# A nanobody against an N-glycosylase, change by change

Our target is an N-glycosylase, possibly a single domain of it: MDELVKVLETIDDEFMVREWLVRNVKGVGYKEASHFLRNIGFKNLSIIDFHIIDLLARYGLIKRPRSLTRRRYLEIEGLLRRISEKLGISLAELDLYLWYMETGRILK

Our starting binder is this nanobody: QVQLVESGGGLVQAGGSLRLSCAASESPISSYNMGWFRQAPGPEREFVATIEWEDGRTYYRNSVKGRFTISRDNAKNTVYLQMNNMKPEDTAVYYCAAIEFGKILLADNADYWGQGTQVTVSS

Backbone model:
């Protein structure tokens, strides 16, 4: 806990803090680390789960990966960032729109 | 096991540019996560930039993003910090640092440090 607080106080690059979490906190992957950092106010990390992957694959933007490795996570996040930049919104805002789109599809 | 020597510091006018070099010996830089830290008058060295050995991914302190670029040349065994549009708050002693792979390079966990090079930005 004290190490994490010191990291958050001294490192302001959210991608670097995420790497620290993934490498230093057992059981925390990119999705979990991104979710935690979003909850404390960072806005430029994607929370990527199978619903987002399904959506992107359905629209032909990615091929469905067999597993979500570090490289694949970062590549998919890069795609989402380019979309968010074209739309003029944060990745946090884009996640909300994608979640809304997927929830509307599933409920029908 | 790696020896680090910084160079390229000096006096620069606000808005100017400097390029720092960190020459490494005794080990290839491709075995380390490498980076730059700085210390103004005060107790702690502050993170500036790092470059990861595996894929060359870079990270920056937000206040230097878009102005500073870290890079490496494996053939010359050297890491660089290109500093553009410099500001008086960039004035500090700049240190090159390294950690063996698998860890994120932080000021309190670096395994190797250079001696530092002074950078002064006049207003």
């Amino acid at each position: 806990m004290d190490e994490l607080v010191k990291v958050l106080e001294t490192i302001d690059d959210e991608f670097m803090v995420r790497e620290w979490l993934v490498r230093n906190v057992k059981g925390v992957g990119y999705k979990e680390a991104s979710h935690f950092l979003r909850n404390i106010g960072f806005k430029n990390l994607s929370i990527i789960d199978f619903h987002i992957i399904d959506l992107l694959a359905r629209y032909g933007l990615i091929k469905r990966p067999r597993s979500l490795t570090r490289r694949r996570y970062l590549e998919i996040e890069g795609l989402l960032r380019r979309i968010s930049e074209k739309l003029g919104i944060s990745l946090a805002e884009l996640d909300l729109y994608l979640w809304y789109m997927e929830t509307g599809r599933i409920l029908k | 096991q790696v020896q680090l020597v910084e160079s390229g510091g000096g006096l620069v006018q606000a808005g100017g540019s400097l390029r720092l070099s960190c020459a490494a010996s005794e080990s290839p830089i491709s075995s380390y996560n490498m980076g730059w830290f700085r210390q103004a008058p005060g107790p702690e060295r502050e993170f500036v930039a790092t470059i990861e050995w595996e894929d060359g991914r870079t990270y920056y302190r937000n206040s230097v993003k878009g102005r500073f670029t870290i890079s490496r040349d494996n053939a010359k065994n050297t890491v660089y910090l290109q500093m553009n549009n410099m500001k008086p708050e960039d004035t500090a002693v700049y240190y090159c640092a390294a950690i063996e792979f698998g860890k994120i390079l932080l000021a309190d966990n670096a395994d190797y440090w250079g001696q530092g090079t002074q950078v002064t930005v006049s207003s």

The site combines helical residues of the target, E3, K6, V7, T10, F15, M16, E19, W20, R23 and R70, with a loop carrying I11, D12 and D13. The nanobody meets it with CDR2, CDR3 and part of its framework. Numbering is sequential along each chain and follows no antibody scheme.

Nothing here has been measured: structures and effects on binding all come from computation. Each trial changes the best design so far, which we call the reference, and is compared with it.

## Trial 1: T50K and L106F

We begin with T50K in CDR2, where threonine grazes the target's M16, and L106F in CDR3, where leucine rests against the target's I11. Predicted binding is weaker. The model cannot place this variant reliably; either larger side chain might crowd the interface.

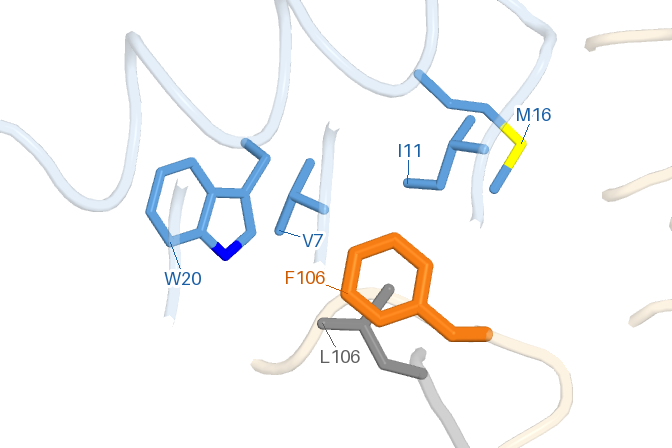
L106F near the target's V7, I11, M16 and W20, with the old side chain gray, the new one orange and target residues blue. These views use one predicted model apiece and draw its polar contacts as dashes; the text goes by what most predictions agree on, which may be fewer bonds.

## Trial 2: E52D and L106V

E52D shortens a CDR2 glutamate that forms a salt bridge with the target's R23, while L106V shortens the leucine on I11. The result is a predicted loss, with no dependable pose. Both changes preserve the chemistry, so reach may matter at one position or both.

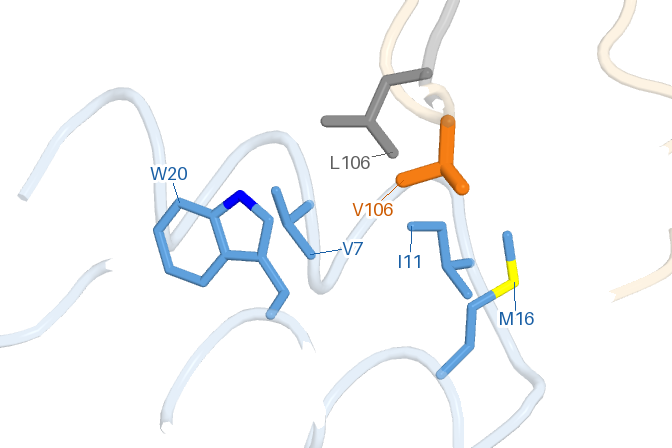
L106V beside the target's V7, I11, M16 and W20.

## Trial 3: R57Y

In CDR2, R57 leans on the target's L74 and brings its positive charge close to the target's R70. R57Y is computed to be unfavorable. Its placement is uncertain, and removing the like charge is apparently not enough; the ring may fit poorly.

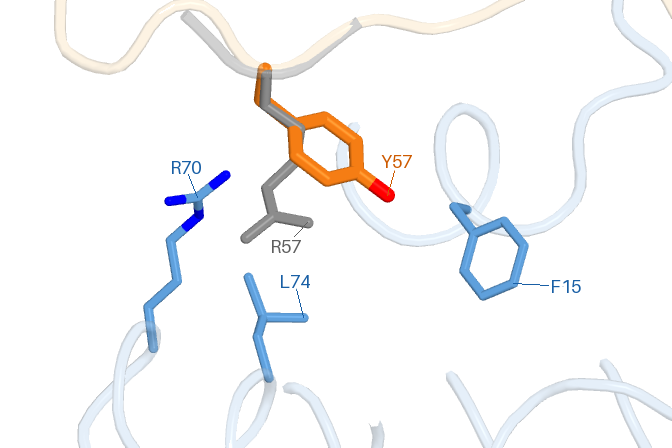
R57Y laid onto the earlier design's pose, with the target's F15, R70 and L74.

## Trial 4: I104F and L106Y

Now CDR3 receives two aromatics: I104F, where isoleucine nestles against the target's M16, E19, W20 and R23, and L106Y, at the I11 contact. Together they are predicted to diminish binding. No convincing complex emerges, perhaps because there is too little room for one ring or both.

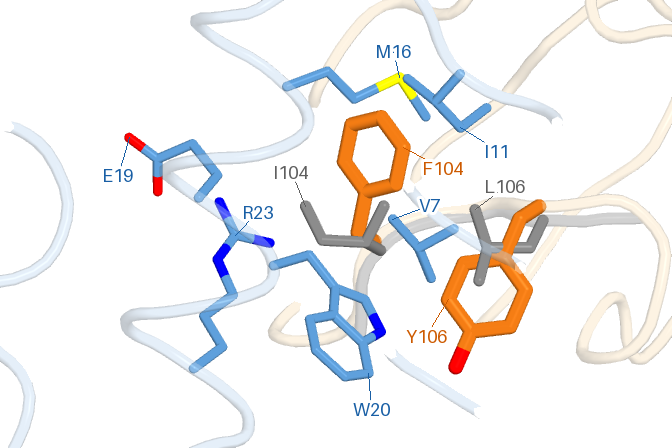
I104F and L106Y laid onto the earlier design's pose, with the target's V7, I11, M16, E19, W20 and R23.

## Trial 5: E52Y and I104D

E52Y replaces the salt-bridge partner of the target's R23, and I104D puts an acid where isoleucine touches M16, E19, W20 and R23. The pair is predicted to be deleterious, and the pose is unresolved. Losing the bridge could be responsible, as could placing a charge against a largely nonpolar patch.

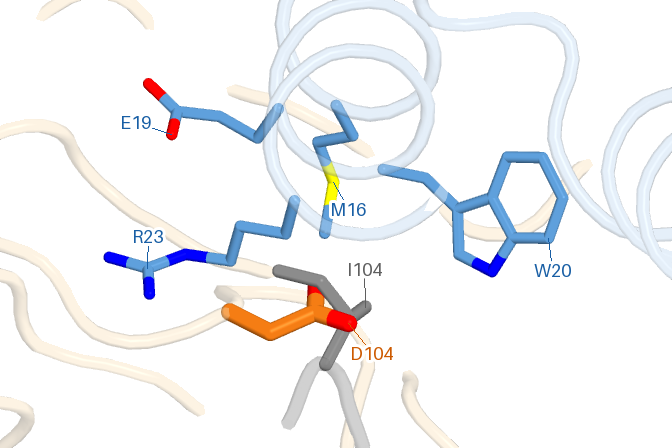
I104D among the target's M16, E19, W20 and R23.

## Trial 6: R57T

R57T substitutes a small, neutral residue for the arginine beside the target's R70 and L74. Here we have a predicted gain, and this becomes the reference. Threonine gives up L74 and only brushes R70. It probably relieves the charge repulsion without the bulk of tyrosine.

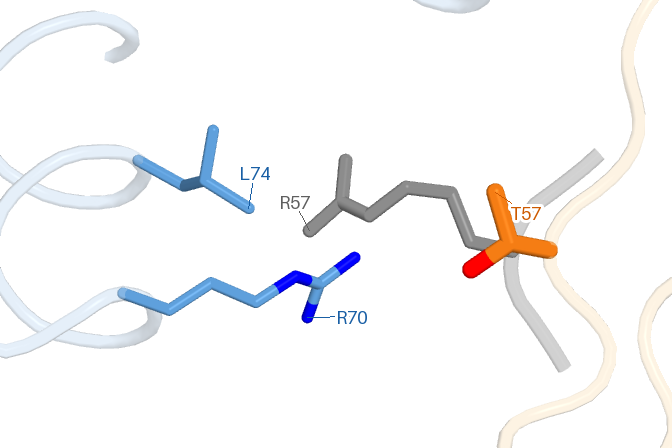
R57T next to the target's R70 and L74.

## Trial 7: L106V

With T57 in place, L106V alone trims the side chain that meets the target's I11. Predicted binding is much weaker, and the model settles on no clear pose. Valine is also hydrophobic, so leucine's length and shape seem to count.

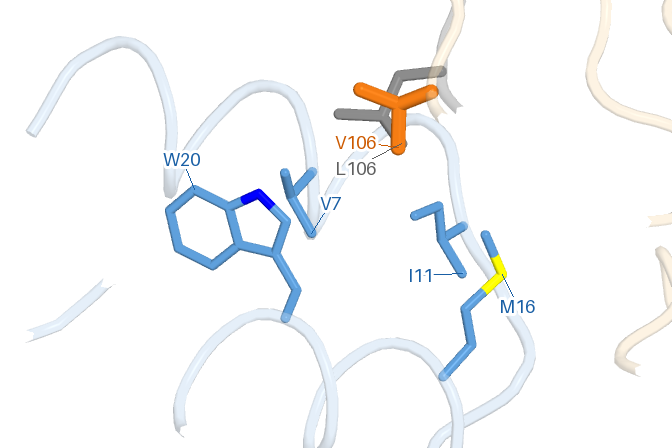
L106V with the target's V7, I11, M16 and W20.

## Trial 8: E52L and I104V

E52L removes the charge paired with the target's R23, and I104V takes one carbon from the side chain against M16, E19, W20 and R23. This brings a large predicted loss. With no trustworthy structure, we can suspect the missing salt bridge but cannot exclude looser packing.

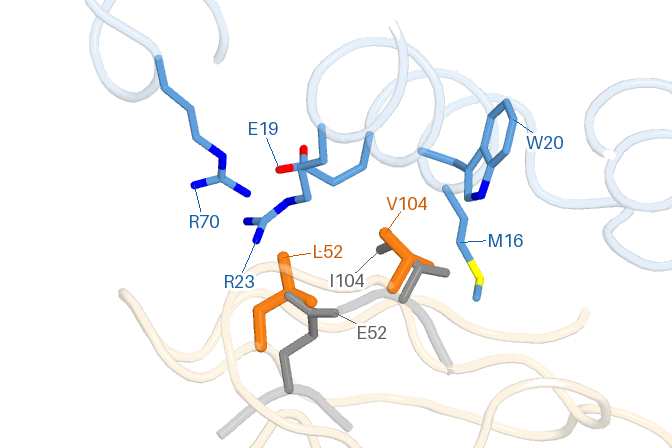
I104V and E52L with the target's M16, E19, W20, R23 and R70.

## Trial 9: T57D and Y59V

T57D adds an acid where threonine skims the target's R70. Y59V removes a CDR2 ring lying across the target's D13, F15 and M16. The combination is computed to be strongly unfavorable, and its placement is doubtful. Any attraction to R70 may be outweighed by losing the ring.

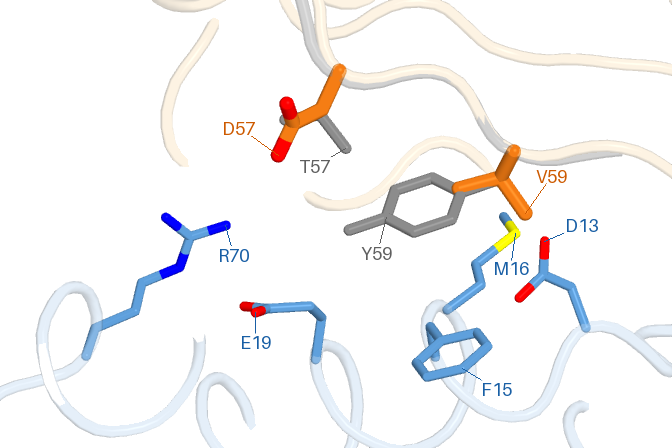
Y59V and T57D laid onto the earlier design's pose, with the target's D13, F15, M16, E19 and R70.

## Trial 10: E100R and D108W

Both changes fall in CDR3. E100R reverses a charge that has no persistent target contact, and D108W replaces an acid salt-bridged to the target's K6. They are predicted to boost binding greatly, and both enter the reference.

W108 lies along the target's E3, K6, V7 and T10 and hydrogen-bonds to E3, while R100 makes no lasting contact. An indole can cover a broad stretch of helix and still donate a hydrogen bond, which plausibly repays the lost bridge. This trial cannot divide the credit, however.

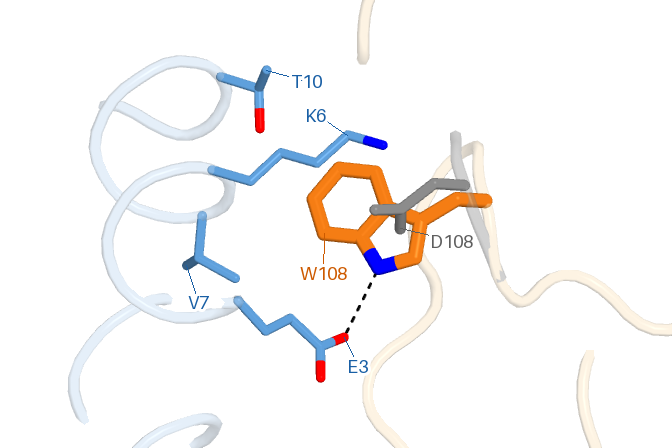
D108W against the target's E3, K6, V7 and T10.

## Trial 11: F101D

F101D exchanges a ring for an acid at a CDR3 position with no stable target contact. It is predicted to be beneficial, so we carry it forward. D101 finds no steady partner either, and W108 loses its contact with the target's T10. The contacts do not explain this outcome.

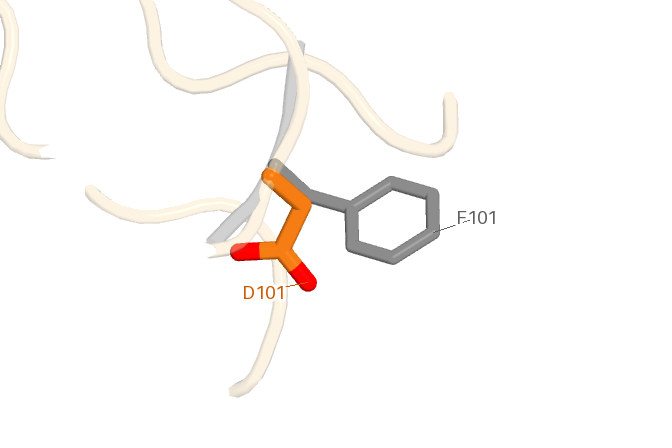
F101D, with no target residue close enough to be drawn.

## Trial 12: Y59I

Y59I puts a branched hydrophobe in place of the tyrosine covering the target's D13, F15 and M16. Predicted binding is far weaker. The complex is poorly defined, suggesting that hydrophobicity alone cannot replace the broad, flat side chain.

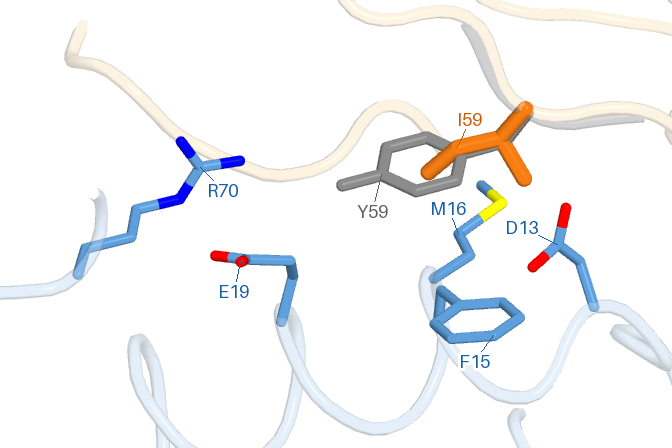
Y59I laid onto the earlier design's pose, with the target's D13, F15, M16, E19 and R70.

## Trial 13: E52R and W108S

E52R reverses the charge facing the target's R23, and W108S removes the indole from E3, K6 and V7. The predicted loss is large, and no reliable arrangement is found. Charge repulsion and lost packing could each contribute.

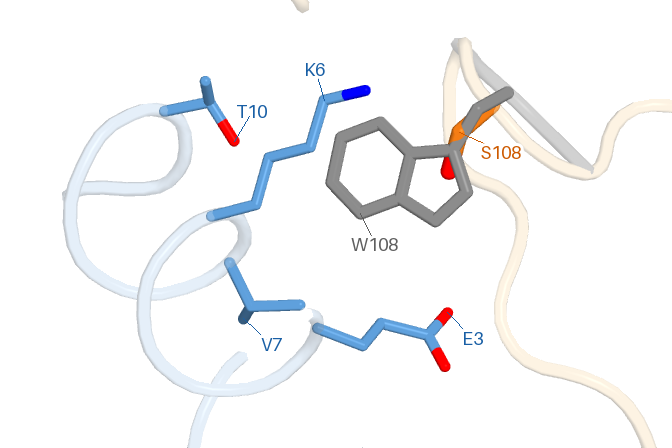
W108S laid onto the earlier design's pose, with the target's E3, K6, V7 and T10.

## Trial 14: G102F and I104T

G102F enlarges a CDR3 glycine at the fringe of the target's R23. I104T makes the residue against M16, E19, W20 and R23 smaller and polar. The pair is predicted to be highly deleterious. F102 still hardly reaches R23, while T104 keeps M16 and W20, hydrogen-bonds to R23 and loses E19. Reduced packing or a strained loop may outweigh the new bond.

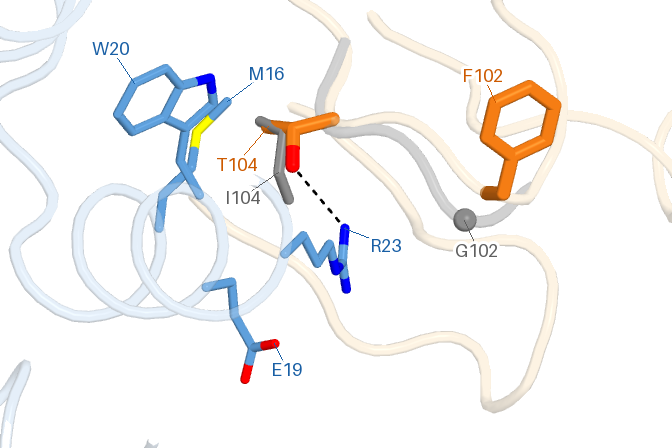
I104T and G102F with the target's M16, E19, W20 and R23.

## Trial 15: G102I

G102I changes only that glycine, which lightly touches the target's R23. It is predicted to diminish binding sharply. Isoleucine makes the same marginal contact, so the contacts offer no explanation. The loop may need a backbone shape that glycine adopts more easily.

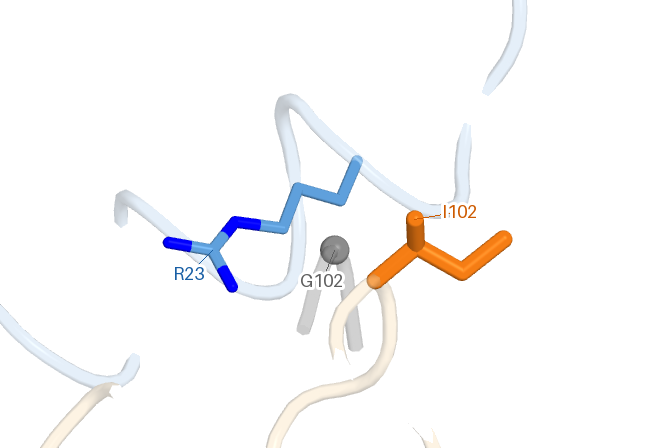
G102I near the target's R23.

## Trial 16: Y59V and L106R

Y59V shrinks the residue over the target's D13, F15 and M16, and L106R brings a charge to the I11 contact. These are computed to be very unfavorable, leaving the pose in doubt. Each position has already proved sensitive alone, so both may contribute.

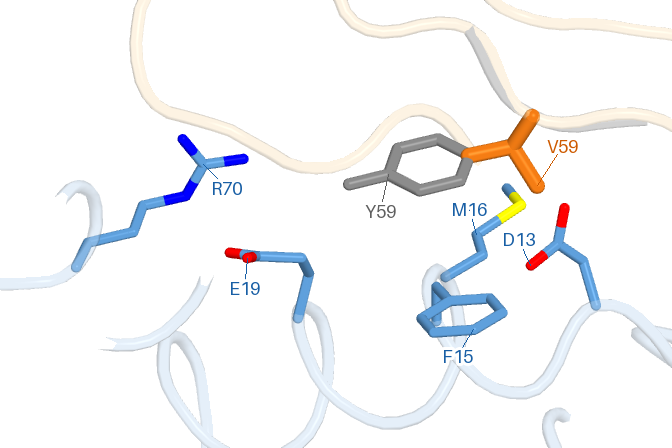
Y59V laid onto the earlier design's pose, with the target's D13, F15, M16, E19 and R70.

## Trial 17: L106H

L106H swaps the leucine against the target's I11 for a polar ring. We get a large predicted loss and no credible placement. As with valine, the likely problem is a poor match to a nonpolar surface that leucine fits well.

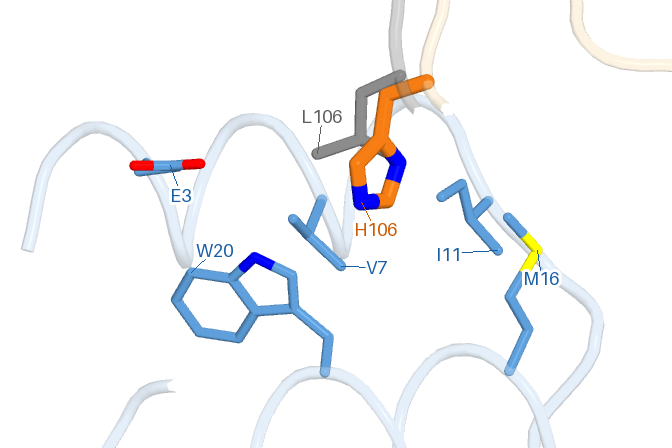
L106H with the target's E3, V7, I11, M16 and W20.

## Trial 18: W108Q

W108Q puts a flexible amide where tryptophan covers the target's E3, K6 and V7 and hydrogen-bonds to E3. Predicted binding is weaker. Glutamine loses E3 and only grazes K6 and V7, supporting a role for the indole itself.

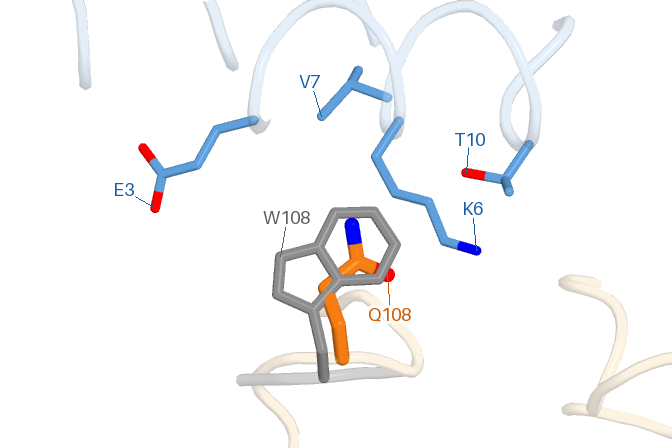
W108Q beside the target's E3, K6, V7 and T10.

## Trial 19: W108V

W108V places a compact hydrophobe at the same contact with the target's E3, K6 and V7. The change is predicted to be strongly deleterious. Valine retains only K6, so this spot seems to reward size and reach beyond simple hydrophobicity.

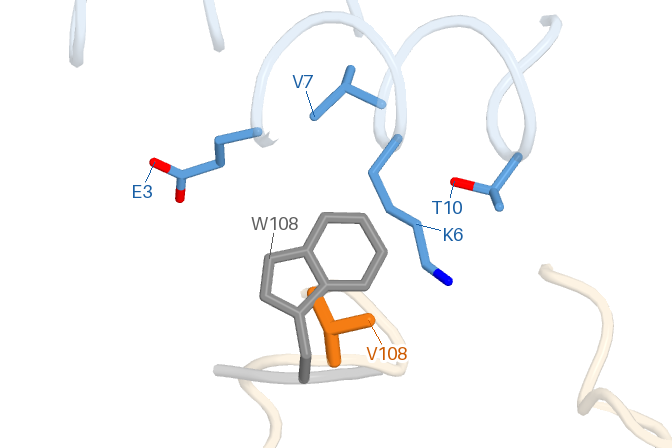
W108V beside the target's E3, K6, V7 and T10.

## The best design

The best design comes from trial 11 and carries R57T, E100R, F101D and D108W: QVQLVESGGGLVQAGGSLRLSCAASESPISSYNMGWFRQAPGPEREFVATIEWEDGTTYYRNSVKGRFTISRDNAKNTVYLQMNNMKPEDTAVYYCAAIRDGKILLAWNADYWGQGTQVTVSS

Its predicted binding is much stronger than that of the starting design, and its interface is modelled with confidence.

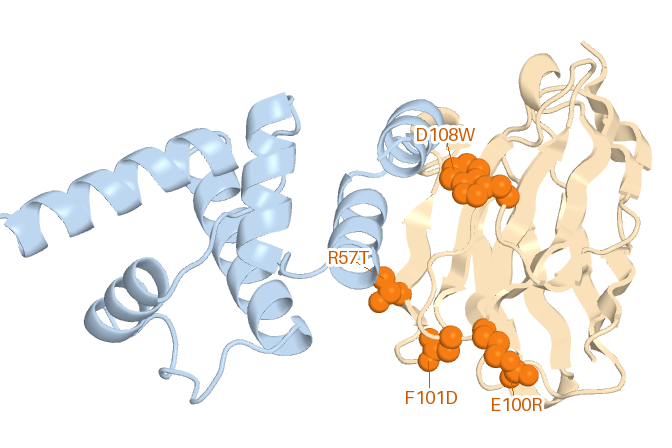
The final complex, with the target pale blue, the binder pale orange and side chains that differ from the start as orange spheres.

## What this target wants

The predictions favor closely fitting side chains on the target's nonpolar surface: tyrosine at binder position 59 over D13, F15 and M16, leucine at 106 against I11, and tryptophan at 108 along E3, K6 and V7. They also favor keeping I104 against M16 and W20, and E52 paired with R23, although neither was changed alone.

Other binder contacts persist untested: F47 on I11 and M16, salt bridges from D55 to R70 and from K65 to D13, and hydrogen bonds from Y60 to D13 and from N62 to D12.

Near the target's R70, the predictions prefer a small, neutral threonine at binder position 57 to arginine or tyrosine. They favor glycine at 102 and, for reasons the contacts leave open, aspartate at 101; R100's own contribution is unknown. They argue against adding bulk at 102, removing the rings at 59 or 108, and making 106 shorter or polar.